Researcher: This site on an Immunity 22 family protein from Bacillota is crowded with acidic side chains, which are costly to pull away from water. How does a nanobody make that worthwhile?

The target is: MEKQGWVSVWLGNINDEDSIGEYVDLTYDEDGESVPSQFFIDFKIDVDETDEDTIEKEVYKNSSSDIATLLDGCSYEEIVIPKIQKSINLKKSYNAVILIYNFQYQNEISSTGAFDFITATNYE

The starting nanobody is: EVQLVESGGGVVQPGGSLRLSCAASGFTLSDYAMYWYRQAAGIERELIASINRDGRTDYVDSVKGRFTISRDNSENTMYLQMNSLRAEDTGLYYCARTKGKSSRSLAFIEYWGQGTLVTVSS

Predicted starting complex, target first:
């Protein structure tokens, strides 16, 4: 659901920046309406509840199980990283991250394809 | 202190060319996604071009094929080459940096330049 001051976090494993772009990035039809990406389809995220301008993503050359490494450089990292480190202990390594700000993921799908939903937290 | 200073604006006839510069100080420009926006009178700023820290570029359809964003990391400067200029390209051009380094989070622009004026008139 759209929720000001919240960020939802996914971690995964994907080959490169072109692959994560193809997976996540929205496209538009002839009428200018958003077409959901495979990421939105996989996690059943309603595009209308999100703001594409708040989506952040990154792919690393090396995988890690360290939250601070994976979320390095994200918006509001000084708030987001400590909160997630306190509440989440990763059970596997990832090389990719997707964040949606001002959105709280509430669907039952916690893992599909190459990505896992990790948590949602308040960054304000 | 982070600063962005645009230059290179001016008056040009339709079909002409201009090259805008965005000189960055207080941070390493290539560590961040960087953006060009423009603002026509009475209209909100619109994104026109972007360059990610890995060098990947993107453009809105109205400038695609006419405008080229680039950077020179040794000079800590971003450029916008504008060709085949049209009257509708008239406006104030801004460079911008996001709060986050690793993504294109357009909702979180942290720094703006002062802008450089481009006027396309016959």

Modeller: Structures and outcomes here are computed rather than measured, each effect coming from a comparison of scores for predicted interfaces. Numbering is sequential along each chain, with no antibody scheme. Initially, the binder's CDR2 loop sits near target Glu17 and Glu58, while CDR3 spans the strand carrying Glu56 and the loops around Asp53 and Gly73.

Researcher: What does mutating the binder's serine 102 to isoleucine do?

Modeller: It ranks better and becomes the current lead. In CDR3, serine rests against target Glu58 alone. Isoleucine also reaches Glu56, Gly73 and Cys74, and its backbone hydrogen-bonds to that of Gly73. The branched hydrocarbon probably fills space between the target's strand and loop.

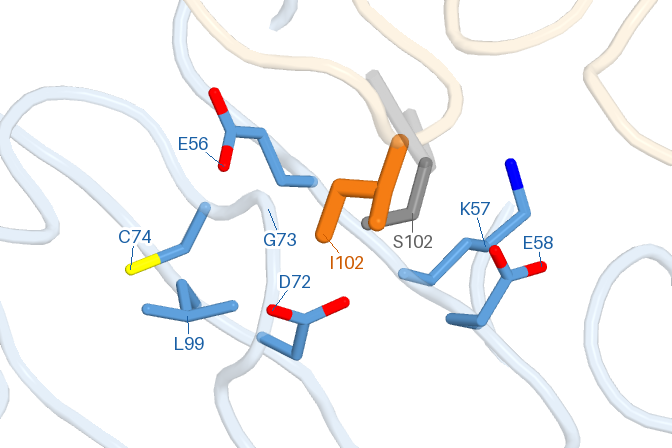
Serine 102 to isoleucine near target Glu58, Gly73 and Cys74, with the old side chain gray, the new orange and target residues blue. Only one of the repeated predictions is pictured each time, with dashes for its possible hydrogen bonds; only those that persist from model to model count as bonds in the text.

Researcher: And isoleucine 102 to proline with leucine 106 to arginine?

Modeller: The modelled interface deteriorates, so the lead stands. Arg106, also in CDR3, gains a salt bridge to target Asp53, but Pro102 loses the Glu58 contact and Gly73 bond. Binder Arg53 and Gly100 lose their links to target Asp72 and Ser75. Proline's rigid backbone may distort the loop.

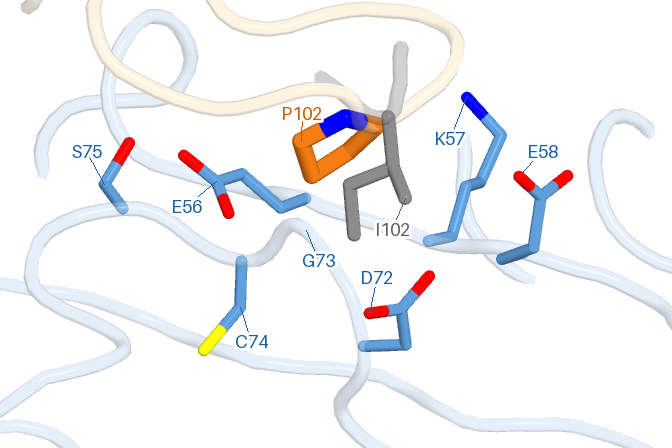
Isoleucine 102 to proline, beside target Glu56, Gly73 and Cys74.

Researcher: How about arginine 53 to tyrosine and arginine 104 to tyrosine?

Modeller: That ranks far worse and is dropped. Binder Arg53 pairs with target Glu58 and Asp72, whereas Arg104 only grazes Asp53 and Ile55. The variant cannot be placed reliably, so blaming lost positive charge is an inference.

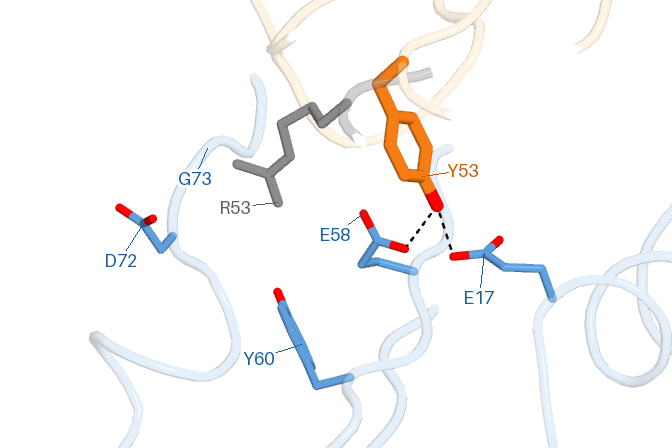
Arginine 53 to tyrosine, with target Glu58 and Asp72.

Researcher: What of aspartate 54 to arginine with lysine 99 to arginine?

Modeller: This is expected to be a stronger binder, and both mutations carry forward. In CDR2, Asp54 sits near the like charge of target Glu17; arginine instead forms salt bridges with Glu17 and Glu58 and hydrogen-bonds to the Val59 backbone. In CDR3, Arg99 keeps lysine's contact with target Tyr76 and adds a bridge to Glu78. Both plausibly improve charge matching, though their shares are unknown.

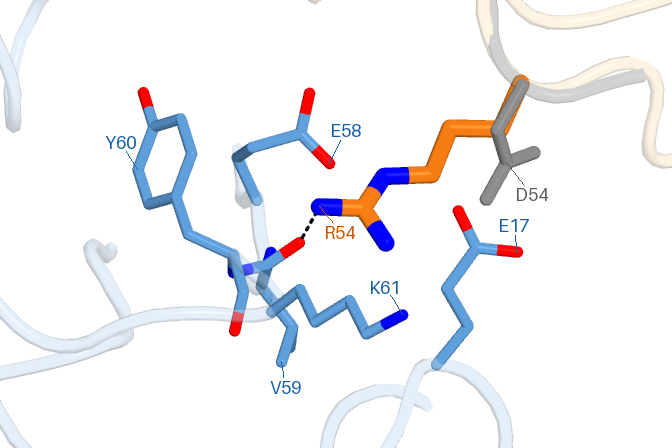
Aspartate 54 to arginine, near target Glu17, Glu58 and Val59.

Researcher: Suppose we change lysine 101 to serine and isoleucine 102 to serine?

Modeller: The pair is predicted to be harmful and is left behind. Both positions keep their backbone bonds to target Gly73, but Ser101 no longer packs against it. Ser102 hydrogen-bonds to the target's Cys74 backbone while giving up packing there and on Glu56, and binder Gly100 loses its bond. A polar contact seems poor compensation for lost packing.

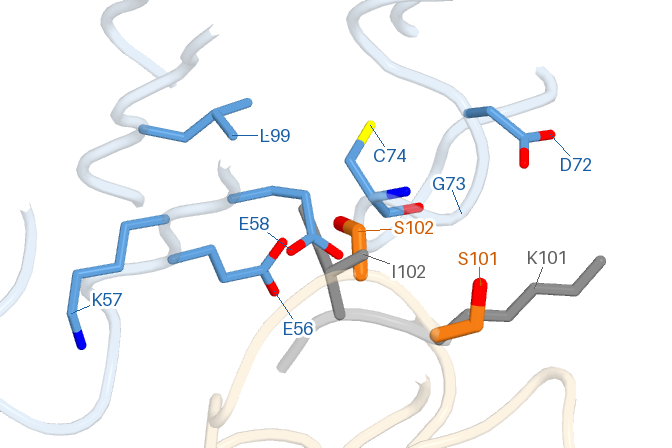
Lysine 101 and isoleucine 102, each to serine, near target Gly73 and Cys74.

Researcher: Further along CDR3, leucine 106 to phenylalanine and phenylalanine 108 to leucine?

Modeller: The result is far inferior by the score, and neither stays. Either residue at 106 merely brushes target Asp53. Phe108 lies against target Ser75, Tyr76 and Tyr101; leucine keeps Tyr101 but shifts toward Thr54 and Glu56. Lost aromatic packing probably matters more than a new bond from binder Ser105 to the target's Thr54 backbone.

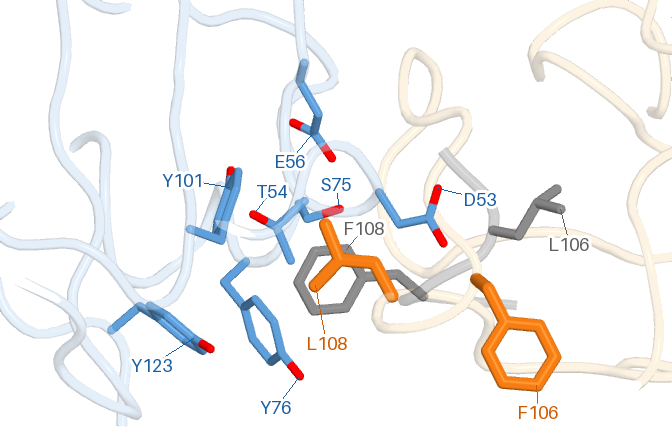
Leucine 106 to phenylalanine and phenylalanine 108 to leucine, with target Asp53, Tyr76 and Tyr101.

Researcher: What follows from arginine 53 to phenylalanine plus isoleucine 102 to valine?

Modeller: A much weaker binder is expected, so the lead holds. Phe53 touches target Glu58 but cannot replace arginine's salt bridges to Glu58 and Asp72. The shorter Val102 retains packing with target Gly73 and Cys74, yet loses both glutamates and its backbone bond. Charge and fit may both suffer.

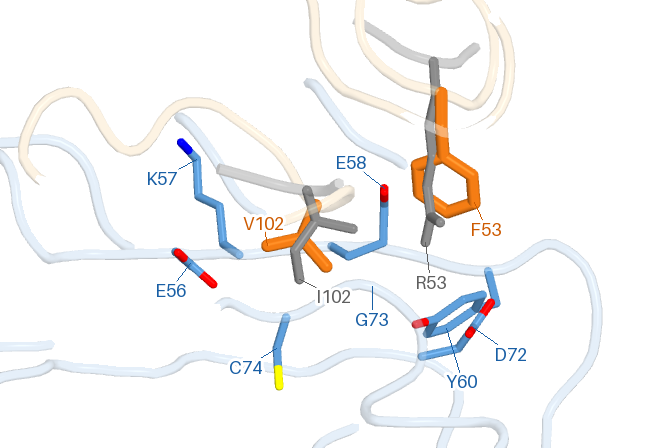
Arginine 53 to phenylalanine and isoleucine 102 to valine, near target Glu58, Asp72 and Gly73.

Researcher: And leucine 106 to tyrosine on its own?

Modeller: It ranks worse, and leucine stays. Tyrosine packs against target Asp53 and hydrogen-bonds to it, where leucine hardly makes contact. These contacts do not explain the decline.

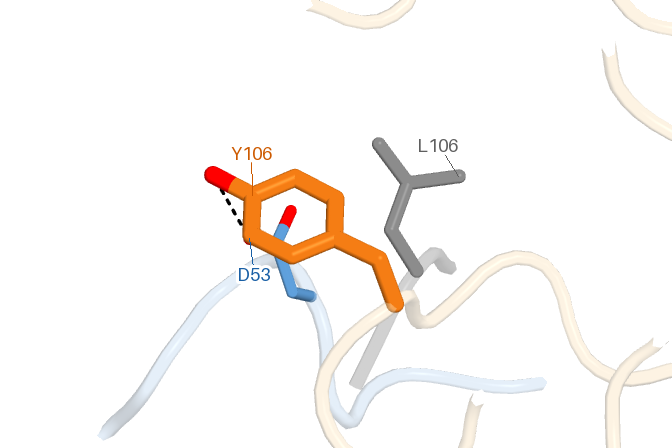
Leucine 106 to tyrosine, beside target Asp53.

Researcher: What about serine 103 to glycine with serine 105 to alanine?

Modeller: The modelled interface improves greatly, making this the current lead. Both CDR3 serines only skim the target in the preceding lead. Gly103 remains peripheral, but Ala105 settles against target Thr54 and Glu56. A methyl is cheaper to bury than a hydroxyl, and glycine may let the loop turn more easily; this step cannot separate the two.

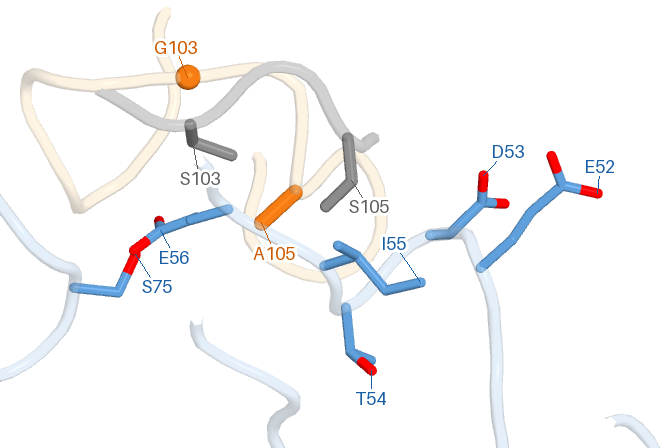
Serine 103 to glycine and serine 105 to alanine, near target Thr54, Ile55 and Glu56.

Researcher: How do asparagine 52 to methionine and arginine 99 to tryptophan fare?

Modeller: They rank far worse and are discarded. In CDR2, Asn52 hydrogen-bonds to target Glu17, while methionine finds no stable partner. Trp99 exchanges target Tyr76 and the Glu78 salt bridge for contact with Ser75, which loses its bond to binder Gly100. Hydrophobic bulk appears a poor substitute for polar partners to these acids.

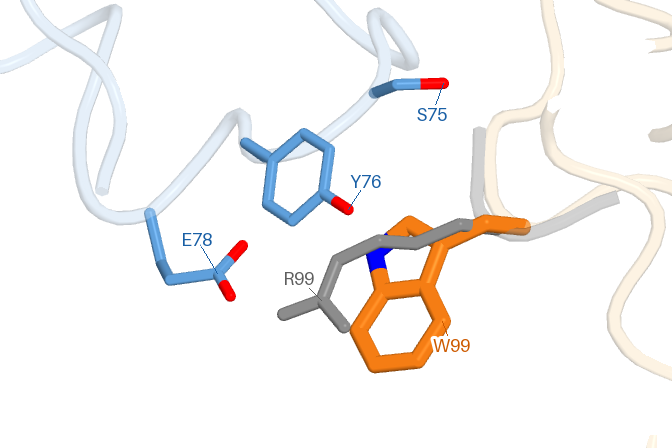
Arginine 99 to tryptophan, with target Ser75, Tyr76 and Glu78.

Researcher: And arginine 99 to glycine alongside phenylalanine 108 to methionine?

Modeller: That step is predicted to be very harmful and is not kept. No dependable binding geometry emerges. Both original side chains touch target Tyr76, and arginine also pairs with Glu78, so the binder may lose two supports on that loop at once.

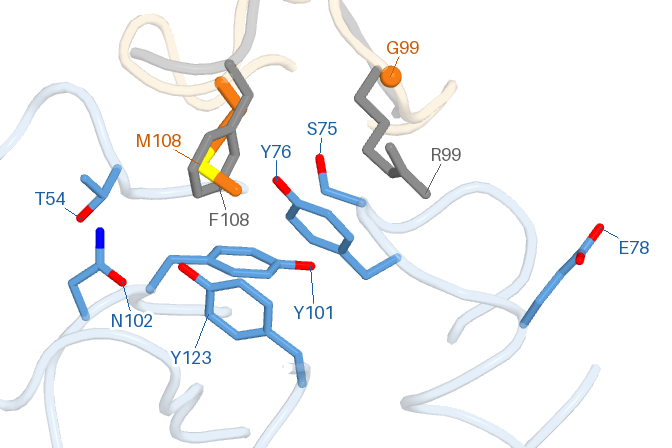
Arginine 99 to glycine and phenylalanine 108 to methionine, with target Tyr76, Glu78 and Tyr101.

Researcher: What happens with alanine 105 to valine and phenylalanine 108 to leucine?

Modeller: The modelled interface deteriorates sharply, leaving the lead unchanged. Val105 adds target Tyr101 to alanine's contacts, but Leu108 loses Ser75, and binder Ala107 stops packing against target Asp53. Both variants containing Leu108 fare badly, which suggests the ring matters, although neither isolates it.

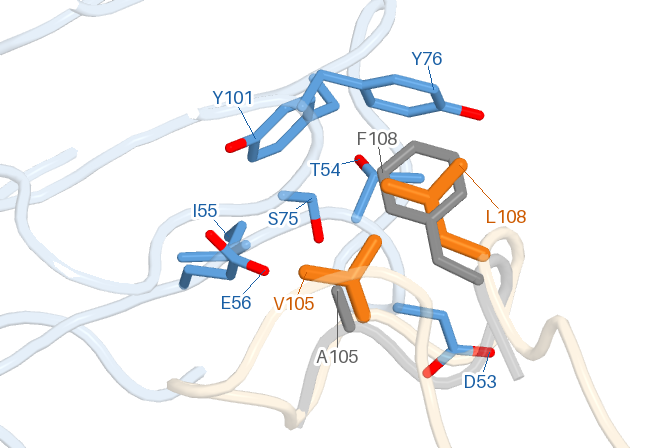
Alanine 105 to valine and phenylalanine 108 to leucine, near target Thr54, Ser75 and Tyr101.

Researcher: Lysine 101 to threonine, together with arginine 104 to glycine?

Modeller: These are predicted to be harmless, ranking about the same, so the lead is retained. Thr101 loses packing against target Gly73 but preserves the backbone bond. Position 104 stays at the fringe, near target Glu52, Asp53 and Ile55. Neither positive charge seems essential, which hints that position 102 accounts for the earlier double-serine decline.

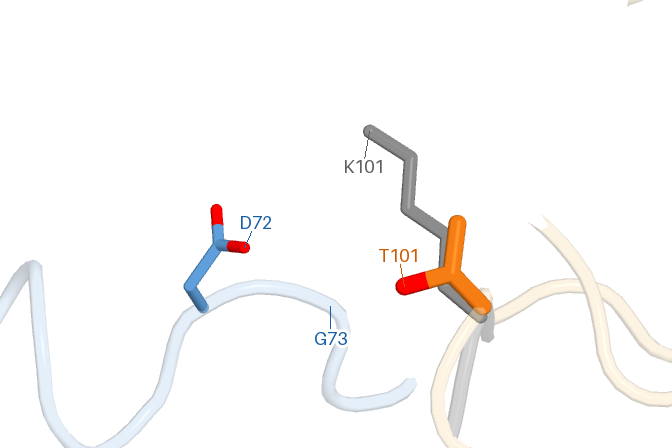
Lysine 101 to threonine, beside target Asp72 and Gly73.

Researcher: How about glycine 100 to arginine and isoleucine 102 to leucine?

Modeller: The variant ranks far worse and is set aside. In the lead, Gly100 bonds through its backbone to target Ser75, and Ile102 fits against Glu58, Gly73 and Cys74. Arginine might crowd this region, but the new placement is too uncertain to tell.

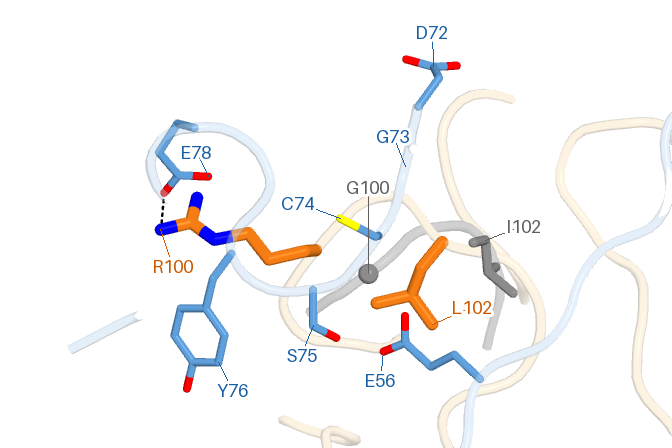
Glycine 100 to arginine and isoleucine 102 to leucine, with target Gly73, Cys74 and Ser75.

Researcher: What of isoleucine 102 to phenylalanine with leucine 106 to arginine?

Modeller: It is expected to be a much weaker binder, and neither mutation carries forward. Phe102 reaches additional target residues, including Leu71 and Leu99, and Arg106 adds a salt bridge to Asp53. However, binder Arg53 lets go of target Asp72, and binder Ala105 of target Thr54. The ring may displace neighbouring interactions.

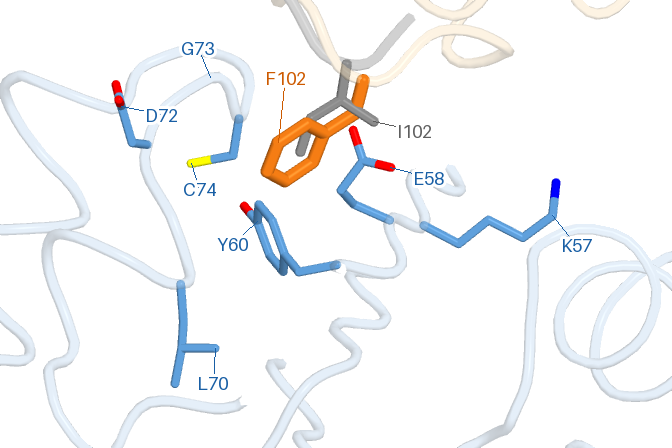
Isoleucine 102 to phenylalanine, near target Glu58, Asp72 and Cys74.

Researcher: And arginine 53 to histidine plus lysine 101 to arginine?

Modeller: That is inferior by the score, so the lead remains. His53 offers a hydrogen bond to target Glu58 in place of bridges to Glu58 and Asp72. Arg101 gains bridges to target Asp72 and Glu77, while binder Ala105 loses target Thr54. Charge added elsewhere apparently cannot stand in for Arg53.

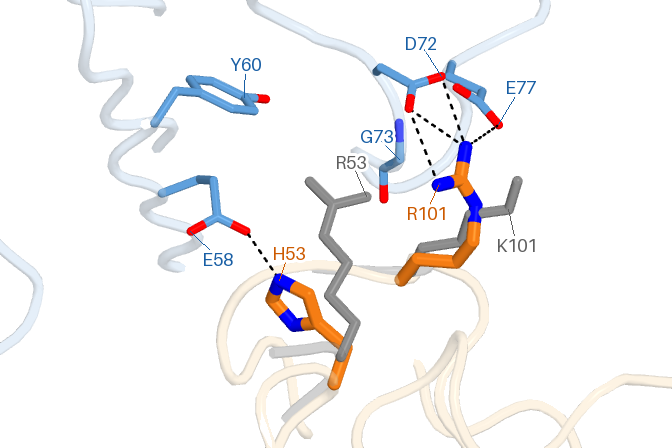
Arginine 53 to histidine and lysine 101 to arginine, with target Glu58, Asp72 and Glu77.

Researcher: What comes of arginine 54 to glutamine and alanine 105 to arginine?

Modeller: Together they are predicted to be very harmful and are dropped. Gln54 gives up the bridge to target Glu58 and the bond to Val59. Arg105 leaves alanine's seat on target Thr54 and Glu56, perhaps for lack of room. Binder Gly103 gains a backbone bond to target Lys57, but binder Leu106 and Ala107 loosen their hold on target Asp53.

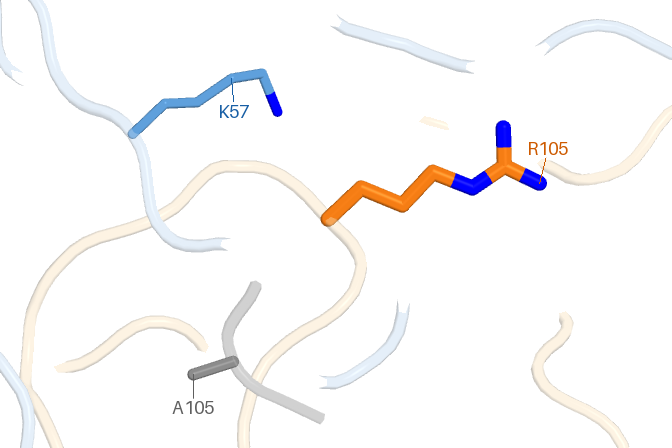
Alanine 105 to arginine near target Lys57, with the old binder laid onto the new pose.

Researcher: And glycine 100 to alanine with isoleucine 102 to methionine?

Modeller: This ranks far worse and is not adopted. Ala100 touches target Ser75 but lacks glycine's backbone bond. Met102 extends to target Leu71, Val97 and Leu99, while binder Arg56 loses its bridge to target Glu17, and binder Ala105 its contact with target Thr54. Extra bulk may shift how both loops sit.

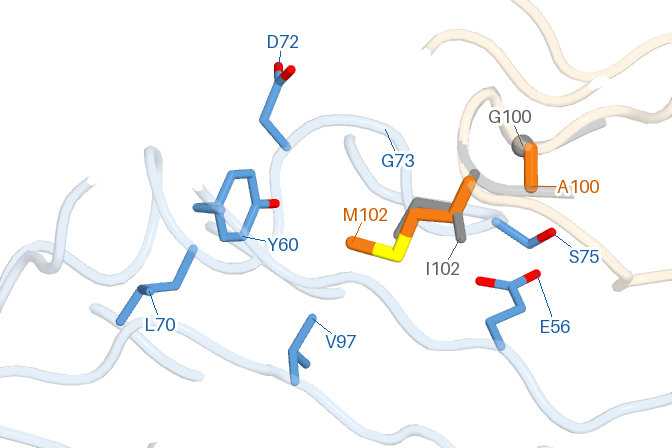
Glycine 100 to alanine and isoleucine 102 to methionine, near target Gly73, Ser75 and Val97.

Researcher: Which design ranks best overall?

Modeller: The one combining Arg54, Arg99, Ile102, Gly103 and Ala105. It ranks far better than the start, with a confidently predicted interface.

Its sequence is: EVQLVESGGGVVQPGGSLRLSCAASGFTLSDYAMYWYRQAAGIERELIASINRRGRTDYVDSVKGRFTISRDNSENTMYLQMNSLRAEDTGLYYCARTRGKIGRALAFIEYWGQGTLVTVSS

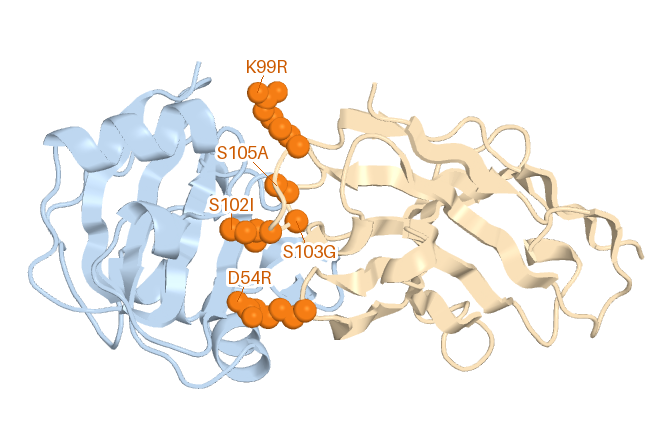
The whole final complex, with the target pale blue, the binder pale orange and side chains that differ from the start as orange spheres.

Researcher: So what does this target want from a binder?

Modeller: The predictions favor positive charge where it meets particular acids: binder Arg53 and Arg54 around target Glu58 and Asp72, Arg56 at Glu17 and Asp18, and Arg99 at Glu78. Binder Asn52 adds a hydrogen bond to target Glu17.

In CDR3 they favor closely fitted shapes: branched Ile102 between strand and loop, small Ala105 with flexible Gly103, and aromatic Phe108 against target Tyr76 and Tyr101. Backbone bonds tie binder Gly100 to target Ser75, positions 101 and 102 to Gly73, and positions 106 and 107 to Asp53. The binder's side chains at 101 and 104 look more forgiving.

Though mostly drawn from paired mutations, the predictions argue against removing the salt-bridging arginines or the ring at 108, enlarging positions 100, 105 or 106, or reshaping Ile102, even when the replacement touches more of the target.